A methionine in a loop, between a short strand and a helix, marks the site considered here on a phage tail protein from an Acholeplasmataceae bacterium. The binder is a nanobody. None of its versions has been made or assayed, so every structure and binding effect below is computed.

Target: MLLWQVKISGAYTDMKTPSTYKIDWEDLDNNSYRSITSGNLIDTVVSKSWTKLQFNYNCLTESELQTILPILANNPLYVKAKNPIFGTEYVEMEMRCSKKSAEMLETGDYTLSFNLVQKKKVSGQ

Starting nanobody: QVQLQESGGGLVQAGGSLRLSCAVSGISVDLLFLYWYRQAPGKQRELVAIISPFGNTKYADSAKGRFTISRDNTKNTVYLQMDNLKPEDTAVYYCNAIYGGRSYWGQGTQVTVSS

Predicted complex (target, then binder):
Amino acid sequence: MLLWQVKISGAYTDMKTPSTYKIDWEDLDNNSYRSITSGNLIDTVVSKSWTKLQFNYNCLTESELQTILPILANNPLYVKAKNPIFGTEYVEMEMRCSKKSAEMLETGDYTLSFNLVQKKKVSGQ
Amino acid sequence: QVQLQESGGGLVQAGGSLRLSCAVSGISVDLLFLYWYRQAPGKQRELVAIISPFGNTKYADSAKGRFTISRDNTKNTVYLQMDNLKPEDTAVYYCNAIYGGRSYWGQGTQVTVSS
Repeated sequence: MLLWQVKISGAYTDMKTPSTYKIDWEDLDNNSYRSITSGNLIDTVVSKSWTKLQFNYNCLTESELQTILPILANNPLYVKAKNPIFGTEYVEMEMRCSKKSAEMLETGDYTLSFNLVQKKKVSGQ
Repeated sequence: QVQLQESGGGLVQAGGSLRLSCAVSGISVDLLFLYWYRQAPGKQRELVAIISPFGNTKYADSAKGRFTISRDNTKNTVYLQMDNLKPEDTAVYYCNAIYGGRSYWGQGTQVTVSS
């Protein structure tokens, strides 16, 4: 089982395994702050546990980069990836690419880094 | 510019084999996400097999163990080898390629499996 899939042509299709894969879960707050008096967090969480995925590829050929970049340009992306907050299963997440960068190496190959951010909560989340 | 042409369909007896070809022009097959679909009369089109530019393959449950997708970069062609064919495999088979965010379809090739 590969790490992540994207829906392409109506089918979840395996993507190249990244060199590193980081998951962040972030809450959306409205005016949360630290109390000056008590030091307690005054917490106004609007919604919880939005997923952000960070992908890094240390070495892609130019051809590999050319196949990946057009996919990242789609909005939305339907992504299945390992995400422990949903338990042991891969779950479909509607996402978009928020940042991407590539660096050409001395060999003519490239690094690639990009983030995917969850656009909508998964049903029942 | 990018064009797909299926071939290799025909009539075969149950238990037999066929190899379908999807000849690609206008782009190298190693840059493509390529899908085989099939559509039987009165049914929805269904996925059969996938090959990615990274070499990964995936099969529908109905095809696992019997069908093999592969590509030949020198002929710029993707193949679907179909073994141990059954009457329920009777359908028009289509290749679909994704390149540059665009979808391209062939015209289809008929496969008919007699009992």

Numbering is sequential along each chain and follows no antibody scheme. The target's M15 and K16 follow a strand running through A11–D14. Nearby are I8, the loop residue S9, a helical face from S63 to I71, and N74 beyond it. Each mutant is built from, and compared with, the best design so far, called the template.

## Mutant 1

Is T57I+K58N+I98P a gain-of-affinity change?

Prediction: No, it reduces affinity. In the binder's CDR2, K58 gives up a hydrogen bond to the backbone of target Y12, while N58 finds one to D14. Position 57 makes no lasting contact either way. In CDR3, P98 packs against target I8 and S9 as isoleucine does, but the side-chain bond from binder Y37 to S9 disappears. Proline may distort this edge, although no mutation is isolated.

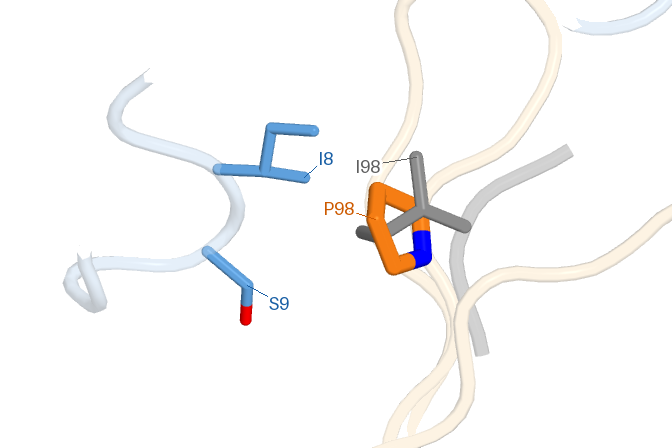
I98P beside target I8 and S9, with the old side chain gray, the new one orange and the target's residues blue. Each close-up shows one of several predicted models, with close polar atoms joined by dashes; the description keeps to bonds found in a majority of the models.

## Mutant 2

If L31M+I50V+G101S went into the binder, would the complex be more or less stable?

Prediction: Much less stable. The template's L31, in CDR1, rests on target S63, while I50 grazes A11–T13 and G101 grazes P70. The mutant has no reliable docking position, so its contacts cannot be read. The old ones do not explain why such mild changes cost so much.

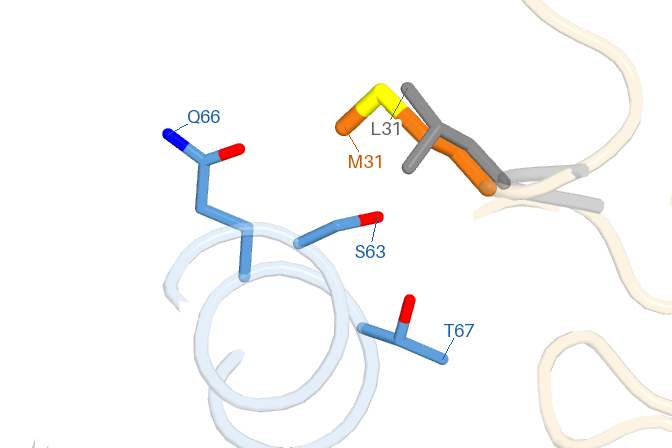
L31M with target S63, Q66 and T67.

## Mutant 3

Does F33Y+G101D+R102D favour binding or disfavour it?

Prediction: Strongly disfavours it, and the mutant cannot be placed with confidence. Binder F33, in CDR1, sits among target I8, T13, M15 and I71, a largely greasy pocket where an added hydroxyl may lack room or a partner. The aspartates also make CDR3 more negative, at one position skimming target P70 and another without steady contact.

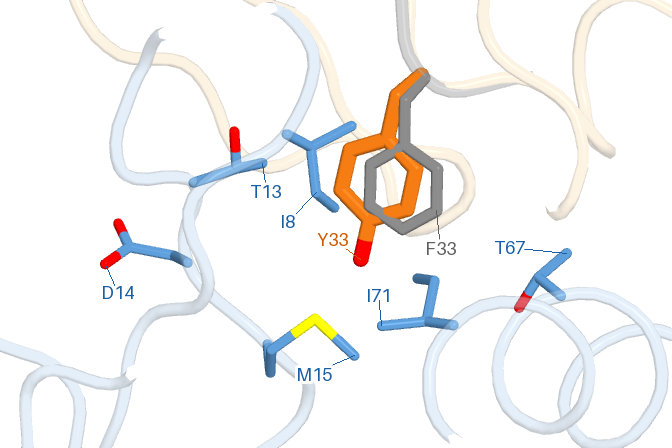
F33Y, laid onto the template's pose, with target I8, T13, M15 and I71.

## Mutant 4

Would F33N+Y35L+I50M+N96D raise affinity?

Prediction: No, affinity falls sharply, and no dependable complex emerges. Asparagine puts a small polar group in place of the F33 ring. Leucine cannot reproduce the hydrogen bonds from binder Y35 to target T13 and the I8 backbone. D96 brings charge to the asparagine's bond with target S9, and M50 alters a light strand contact. Any of these could contribute.

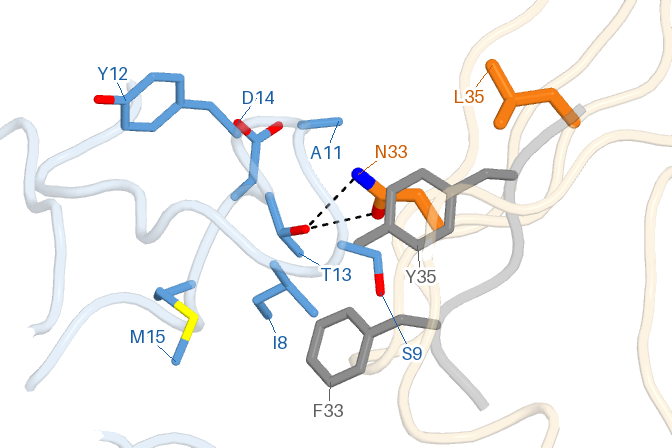
F33N+Y35L with target I8, S9, T13 and M15.

## Mutant 5

With L34V+S52T+T57I, is the complex more or less stable?

Prediction: More stable. Binder S52, in CDR2, only brushes target D14, whereas T52 brushes T13 as well. Positions 34 and 57 have no steady target contact before or after, so contacts explain little. All three new residues are β-branched and may steady the nanobody's strands. This mutant becomes the template.

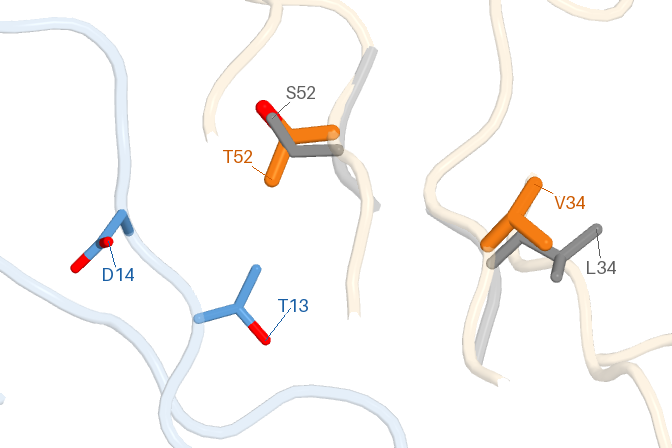
S52T+L34V with target T13 and D14.

## Mutant 6

Does D30S+T52S+I98E help binding or hinder it?

Prediction: Hinders it. Binder S30 gains a faint contact with target S63, but S52 loses the one with T13. E98 still packs on target I8 and S9, placing a charge beside a hydrophobic side chain, which may be costly. Binder F33 and F54 pick up target T67, while Y35 loses the packing on A11 that it has in this template.

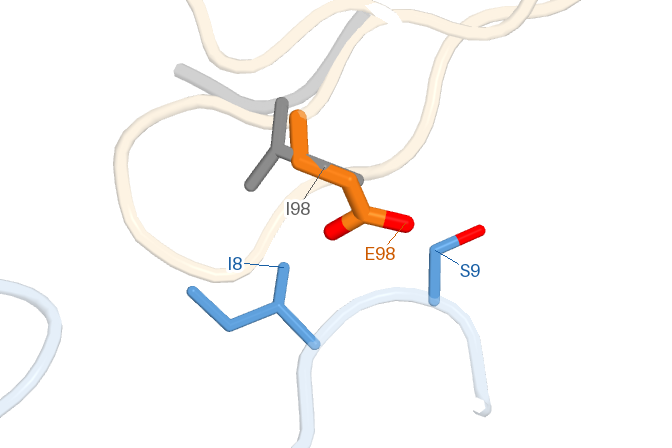
I98E with target I8 and S9.

## Mutant 7

Is L31I+F33W+I50L+N96E an affinity-enhancing combination?

Prediction: No, affinity drops steeply, leaving no trustworthy pose. Tryptophan may be too large for the space F33 fills between target I8 and M15. Glutamate is longer than N96 and charged, possibly spoiling the bond to target S9. The other swaps move a side-chain branch, at binder 31 against target S63 and T67 and at 50 against the strand.

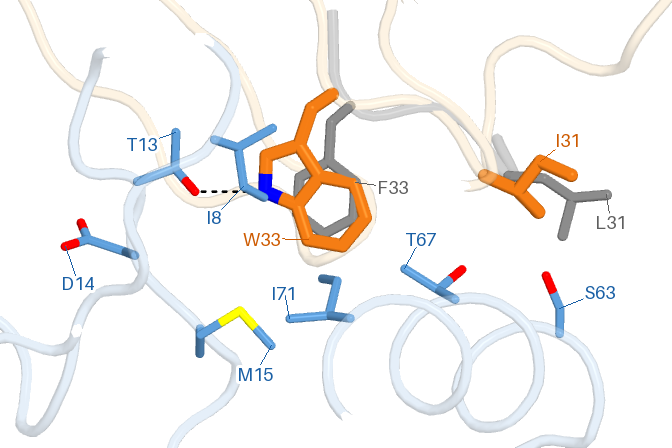
F33W+L31I with target I8, M15, S63, T67 and I71.

## Mutant 8

Would L31Y+F33M+F54Y make the complex more or less stable?

Prediction: Far less stable, with its arrangement unresolved. Binder F54, in CDR2, lies against target M15, K16, E64 and I68, and tyrosine adds a hydroxyl to that fit. Y31 brings bulk to the helix, while M33 replaces a flat ring with a flexible chain. Hydrophobic character alone may not be enough if shape matters.

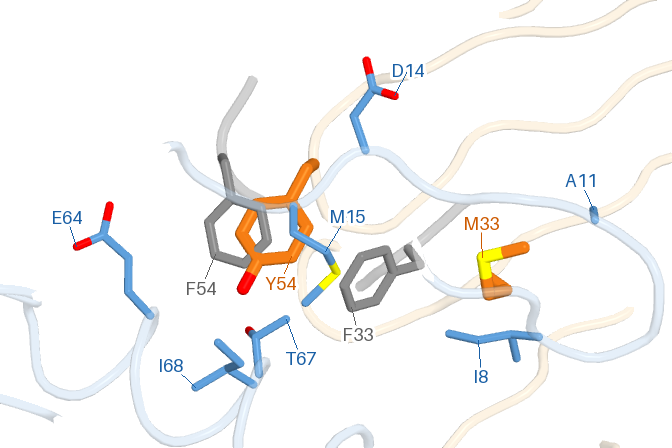
F54Y+F33M with target I8, M15, E64 and I68.

## Mutant 9

Does V29A+T52S+I98Q favour binding or disfavour it?

Prediction: Disfavours it heavily. Yet binder Q98 keeps the packing on target I8 and S9 and adds a hydrogen bond to S9. Y35 bonds to the I8 backbone but leaves A11, F33 and F54 reach T67, and S52 loses T13. These contacts do not account for so large a loss. Binder position 29 has no steady target contact, but shrinking it might loosen CDR1.

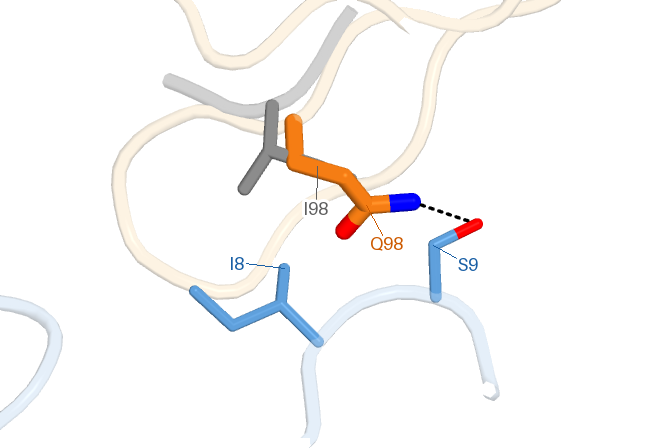
I98Q with target I8 and S9.

## Mutant 10

Does L31A+F54L+N56S+K58M bring a gain in affinity?

Prediction: No, it brings a large loss, and the binder's placement is uncertain. Three side chains shrink: L31 on the target helix, F54 beside target M15 and I68, and N56 on target D14. Methionine also lacks the amine with which K58 bonds to the Y12 backbone. Several thinned contacts plausibly add up.

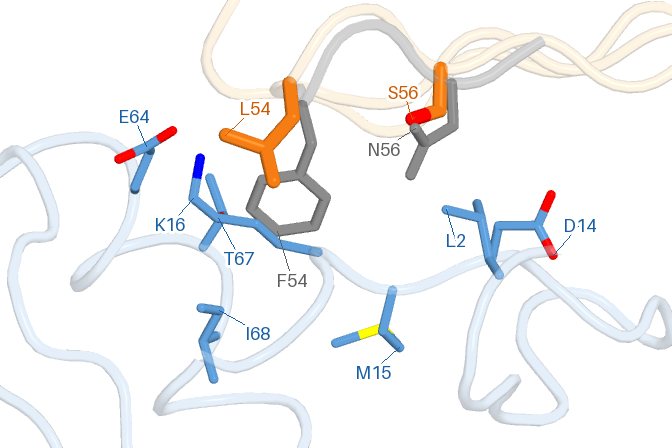
F54L+N56S, laid onto the template's pose, with target D14, M15, K16, E64 and I68.

## Mutant 11

If the binder carried F33T+Y35L+N56I+I98L, would the complex be more or less stable?

Prediction: Much less stable, with no convincing binding mode. Binder F33, Y35 and I98 all pack around target I8. Losing both rings while reshaping the third residue probably leaves it poorly covered, and leucine cannot bond to target T13. I56 also sets a nonpolar group where asparagine meets the charged target D14.

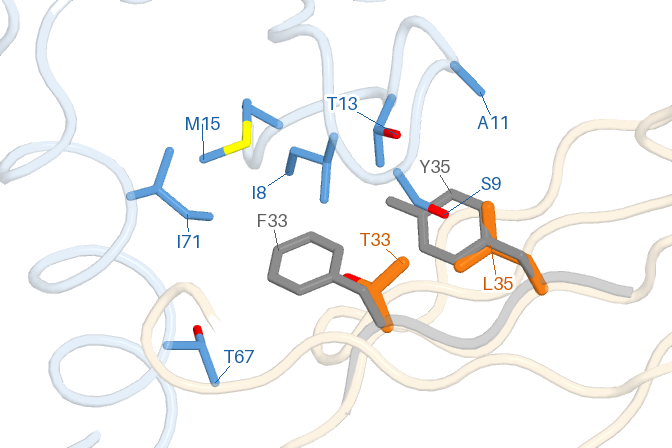
F33T+Y35L, laid onto the template's pose, with target I8, S9, T13, M15 and I71.

## Mutant 12

Is binding favoured or disfavoured by Y35W+P53G+G101W?

Prediction: Strongly disfavoured, and no pose is dependable. Tryptophan keeps binder position 35 aromatic but lacks the hydroxyl that serves target T13. Glycine removes the P53 ring from target T67 and may slacken CDR2. W101 adds great bulk where glycine just skims target P70. Their effects cannot be separated.

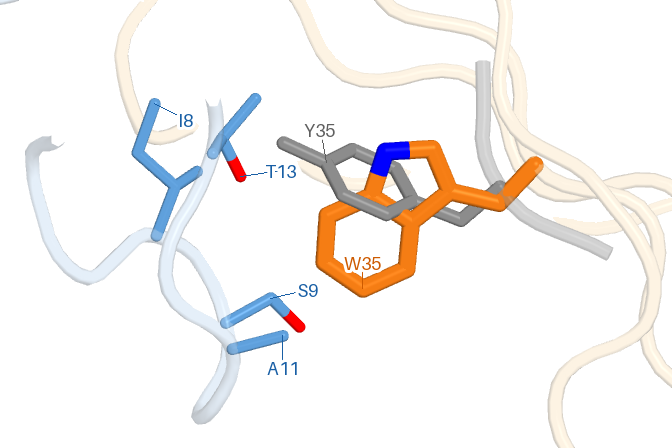
Y35W with target I8, S9, A11 and T13.

## Mutant 13

Is Y35L+K58V+G100K a gain-of-affinity change?

Prediction: No, affinity is greatly reduced, and the complex is ill-defined. The side chains of L35 and V58 cannot make the template's hydrogen bonds to target T13 and the Y12 backbone. K100 puts a long, charged chain near target P70. Every mutant with Y35L fares badly, which suggests the tyrosine matters, though it never changes alone.

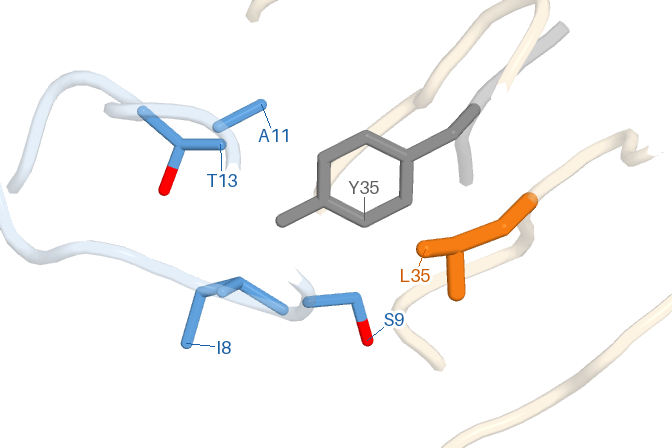
Y35L with target I8, S9, A11 and T13.

## Mutant 14

Would the complex be more or less stable with L31P+I98V+G100A?

Prediction: About equally stable. Binder P31 only grazes target S63 and T67, where leucine packs. V98 holds target I8 but lets go of S9, A100 skims P70 as glycine does, and F33 gains T67. These positions seem to tolerate compact nonpolar residues, unless gains and losses cancel. The template stays.

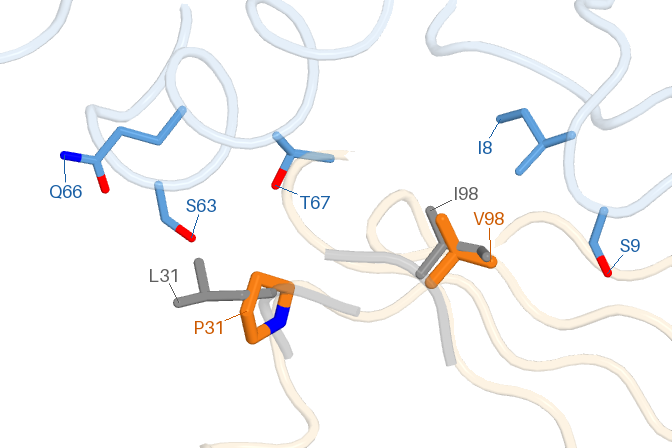
I98V+L31P with target I8, S9, S63, Q66 and T67.

## Mutant 15

Does F33L+Y35I+F54K+G101S work for binding or against it?

Prediction: Heavily against it, and the docking is unreliable. The binder loses the aromatic rings that cover target I8 and M15, along with the bond to T13. K54 might pair with target E64, but it would also bring charge near K16 and the nonpolar I68. S101 changes only a marginal contact with P70.

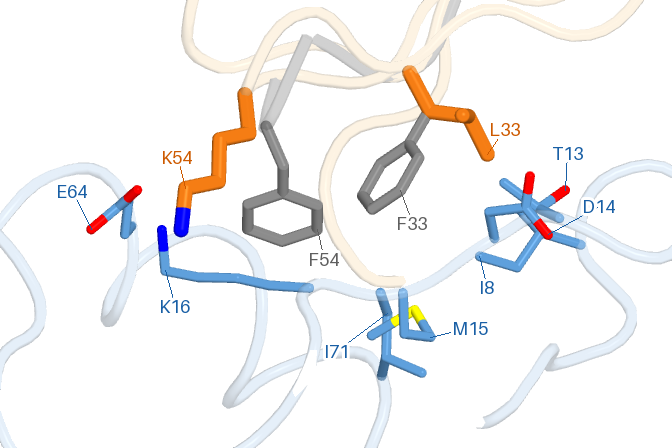
F54K+F33L, laid onto the template's pose, with target I8, M15, K16, E64 and I71.

## Mutant 16

Does V29L+K58N+G101N+R102D increase affinity?

Prediction: Yes, affinity improves. Binder N101 hydrogen-bonds to target N74, where glycine merely brushes P70, and this pairing of amides is a plausible source of the gain. N58 trades the Y12 backbone bond for a light touch on D14. Binder L31 extends to target Q66, Y35 loses A11, and positions 29 and 102 still make no steady contact.

K58N and R102D also occur in weaker mutants, so those losses do not rule out each ingredient. This mutant becomes the template.

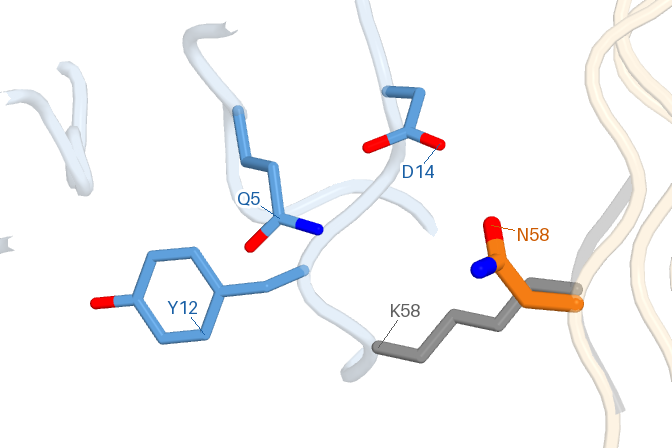
K58N with target Q5, Y12 and D14.

## Mutant 17

If F54E+N56H+N58L went into the binder, would stability rise or fall?

Prediction: It falls a long way, and no credible pose remains. Glutamate replaces the ring lying on target M15 and I68, and could be repelled by E64 even with K16 nearby. H56 and L58 replace the binder's two asparagines next to target D14, the latter with a group unable to hydrogen-bond.

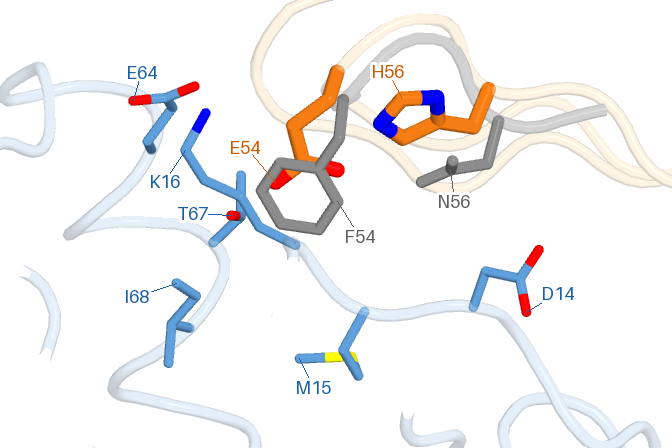
F54E+N56H, laid onto the template's pose, with target D14, M15, K16, E64 and I68.

## Mutant 18

Does L29V+T52S+N58K+N101G favour binding or disfavour it?

Prediction: Greatly disfavours it. All four mutations restore starting residues. Binder G101 forfeits the bond to target N74 and only brushes P70, while S52 loses T13. K58 grazes target Q5 and Y12 without recovering its backbone bond, and position 29 still has no steady contact. The result supports the template's residues as a group without singling one out.

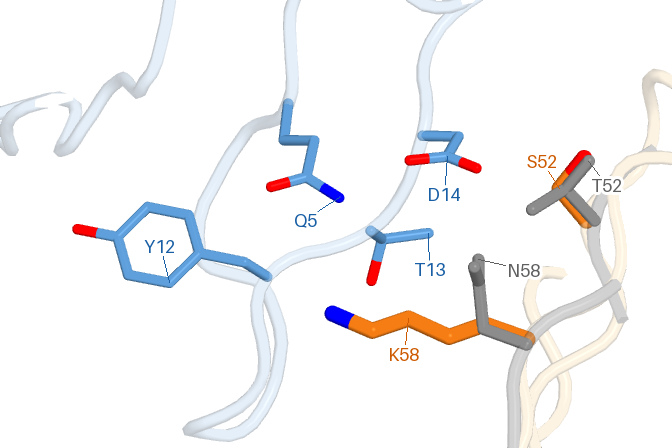
N58K+T52S with target Q5, Y12, T13 and D14.

## What the target wants

The best design is mutant 16, which carries V29L+L34V+S52T+T57I+K58N+G101N+R102D relative to the start. It is predicted to bind far better, with a confidently modelled interface.

Final nanobody: QVQLQESGGGLVQAGGSLRLSCAVSGISLDLLFVYWYRQAPGKQRELVAIITPFGNINYADSAKGRFTISRDNTKNTVYLQMDNLKPEDTAVYYCNAIYGNDSYWGQGTQVTVSS

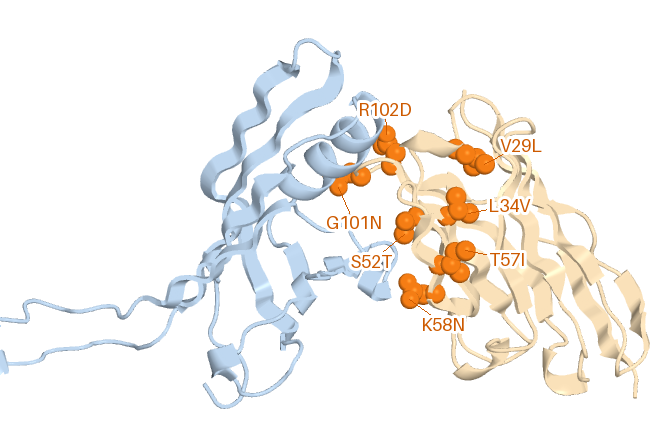
The final complex, with the target pale blue, the binder pale orange and the side chains that differ from the start as orange spheres.

The predictions favour keeping three aromatic residues in the binder: F33 among target I8, T13, M15 and I71; F54 against M15, K16, E64 and I68; and Y35 packing on I8 and S9 while bonding to T13. Every mutant altering any of them fares far worse, although always with other mutations present.

Around these, the favoured design offers neutral polar partners: binder Y37 and N96 for target S9, N56 for D14, and N101 for N74. Binder L31 and P53 supply nonpolar packing on the helix, and I98 covers target I8, with P31 and V98 tolerated in one combination. Threonine at 52 is preferred to serine in each comparison, though never in isolation.

The predictions argue against resizing the aromatic residues or making them more polar, against charge at binder 96, and against polar or charged residues at 98. They favour preserving the central packing and seeking gains at its rim and in the residues that support it.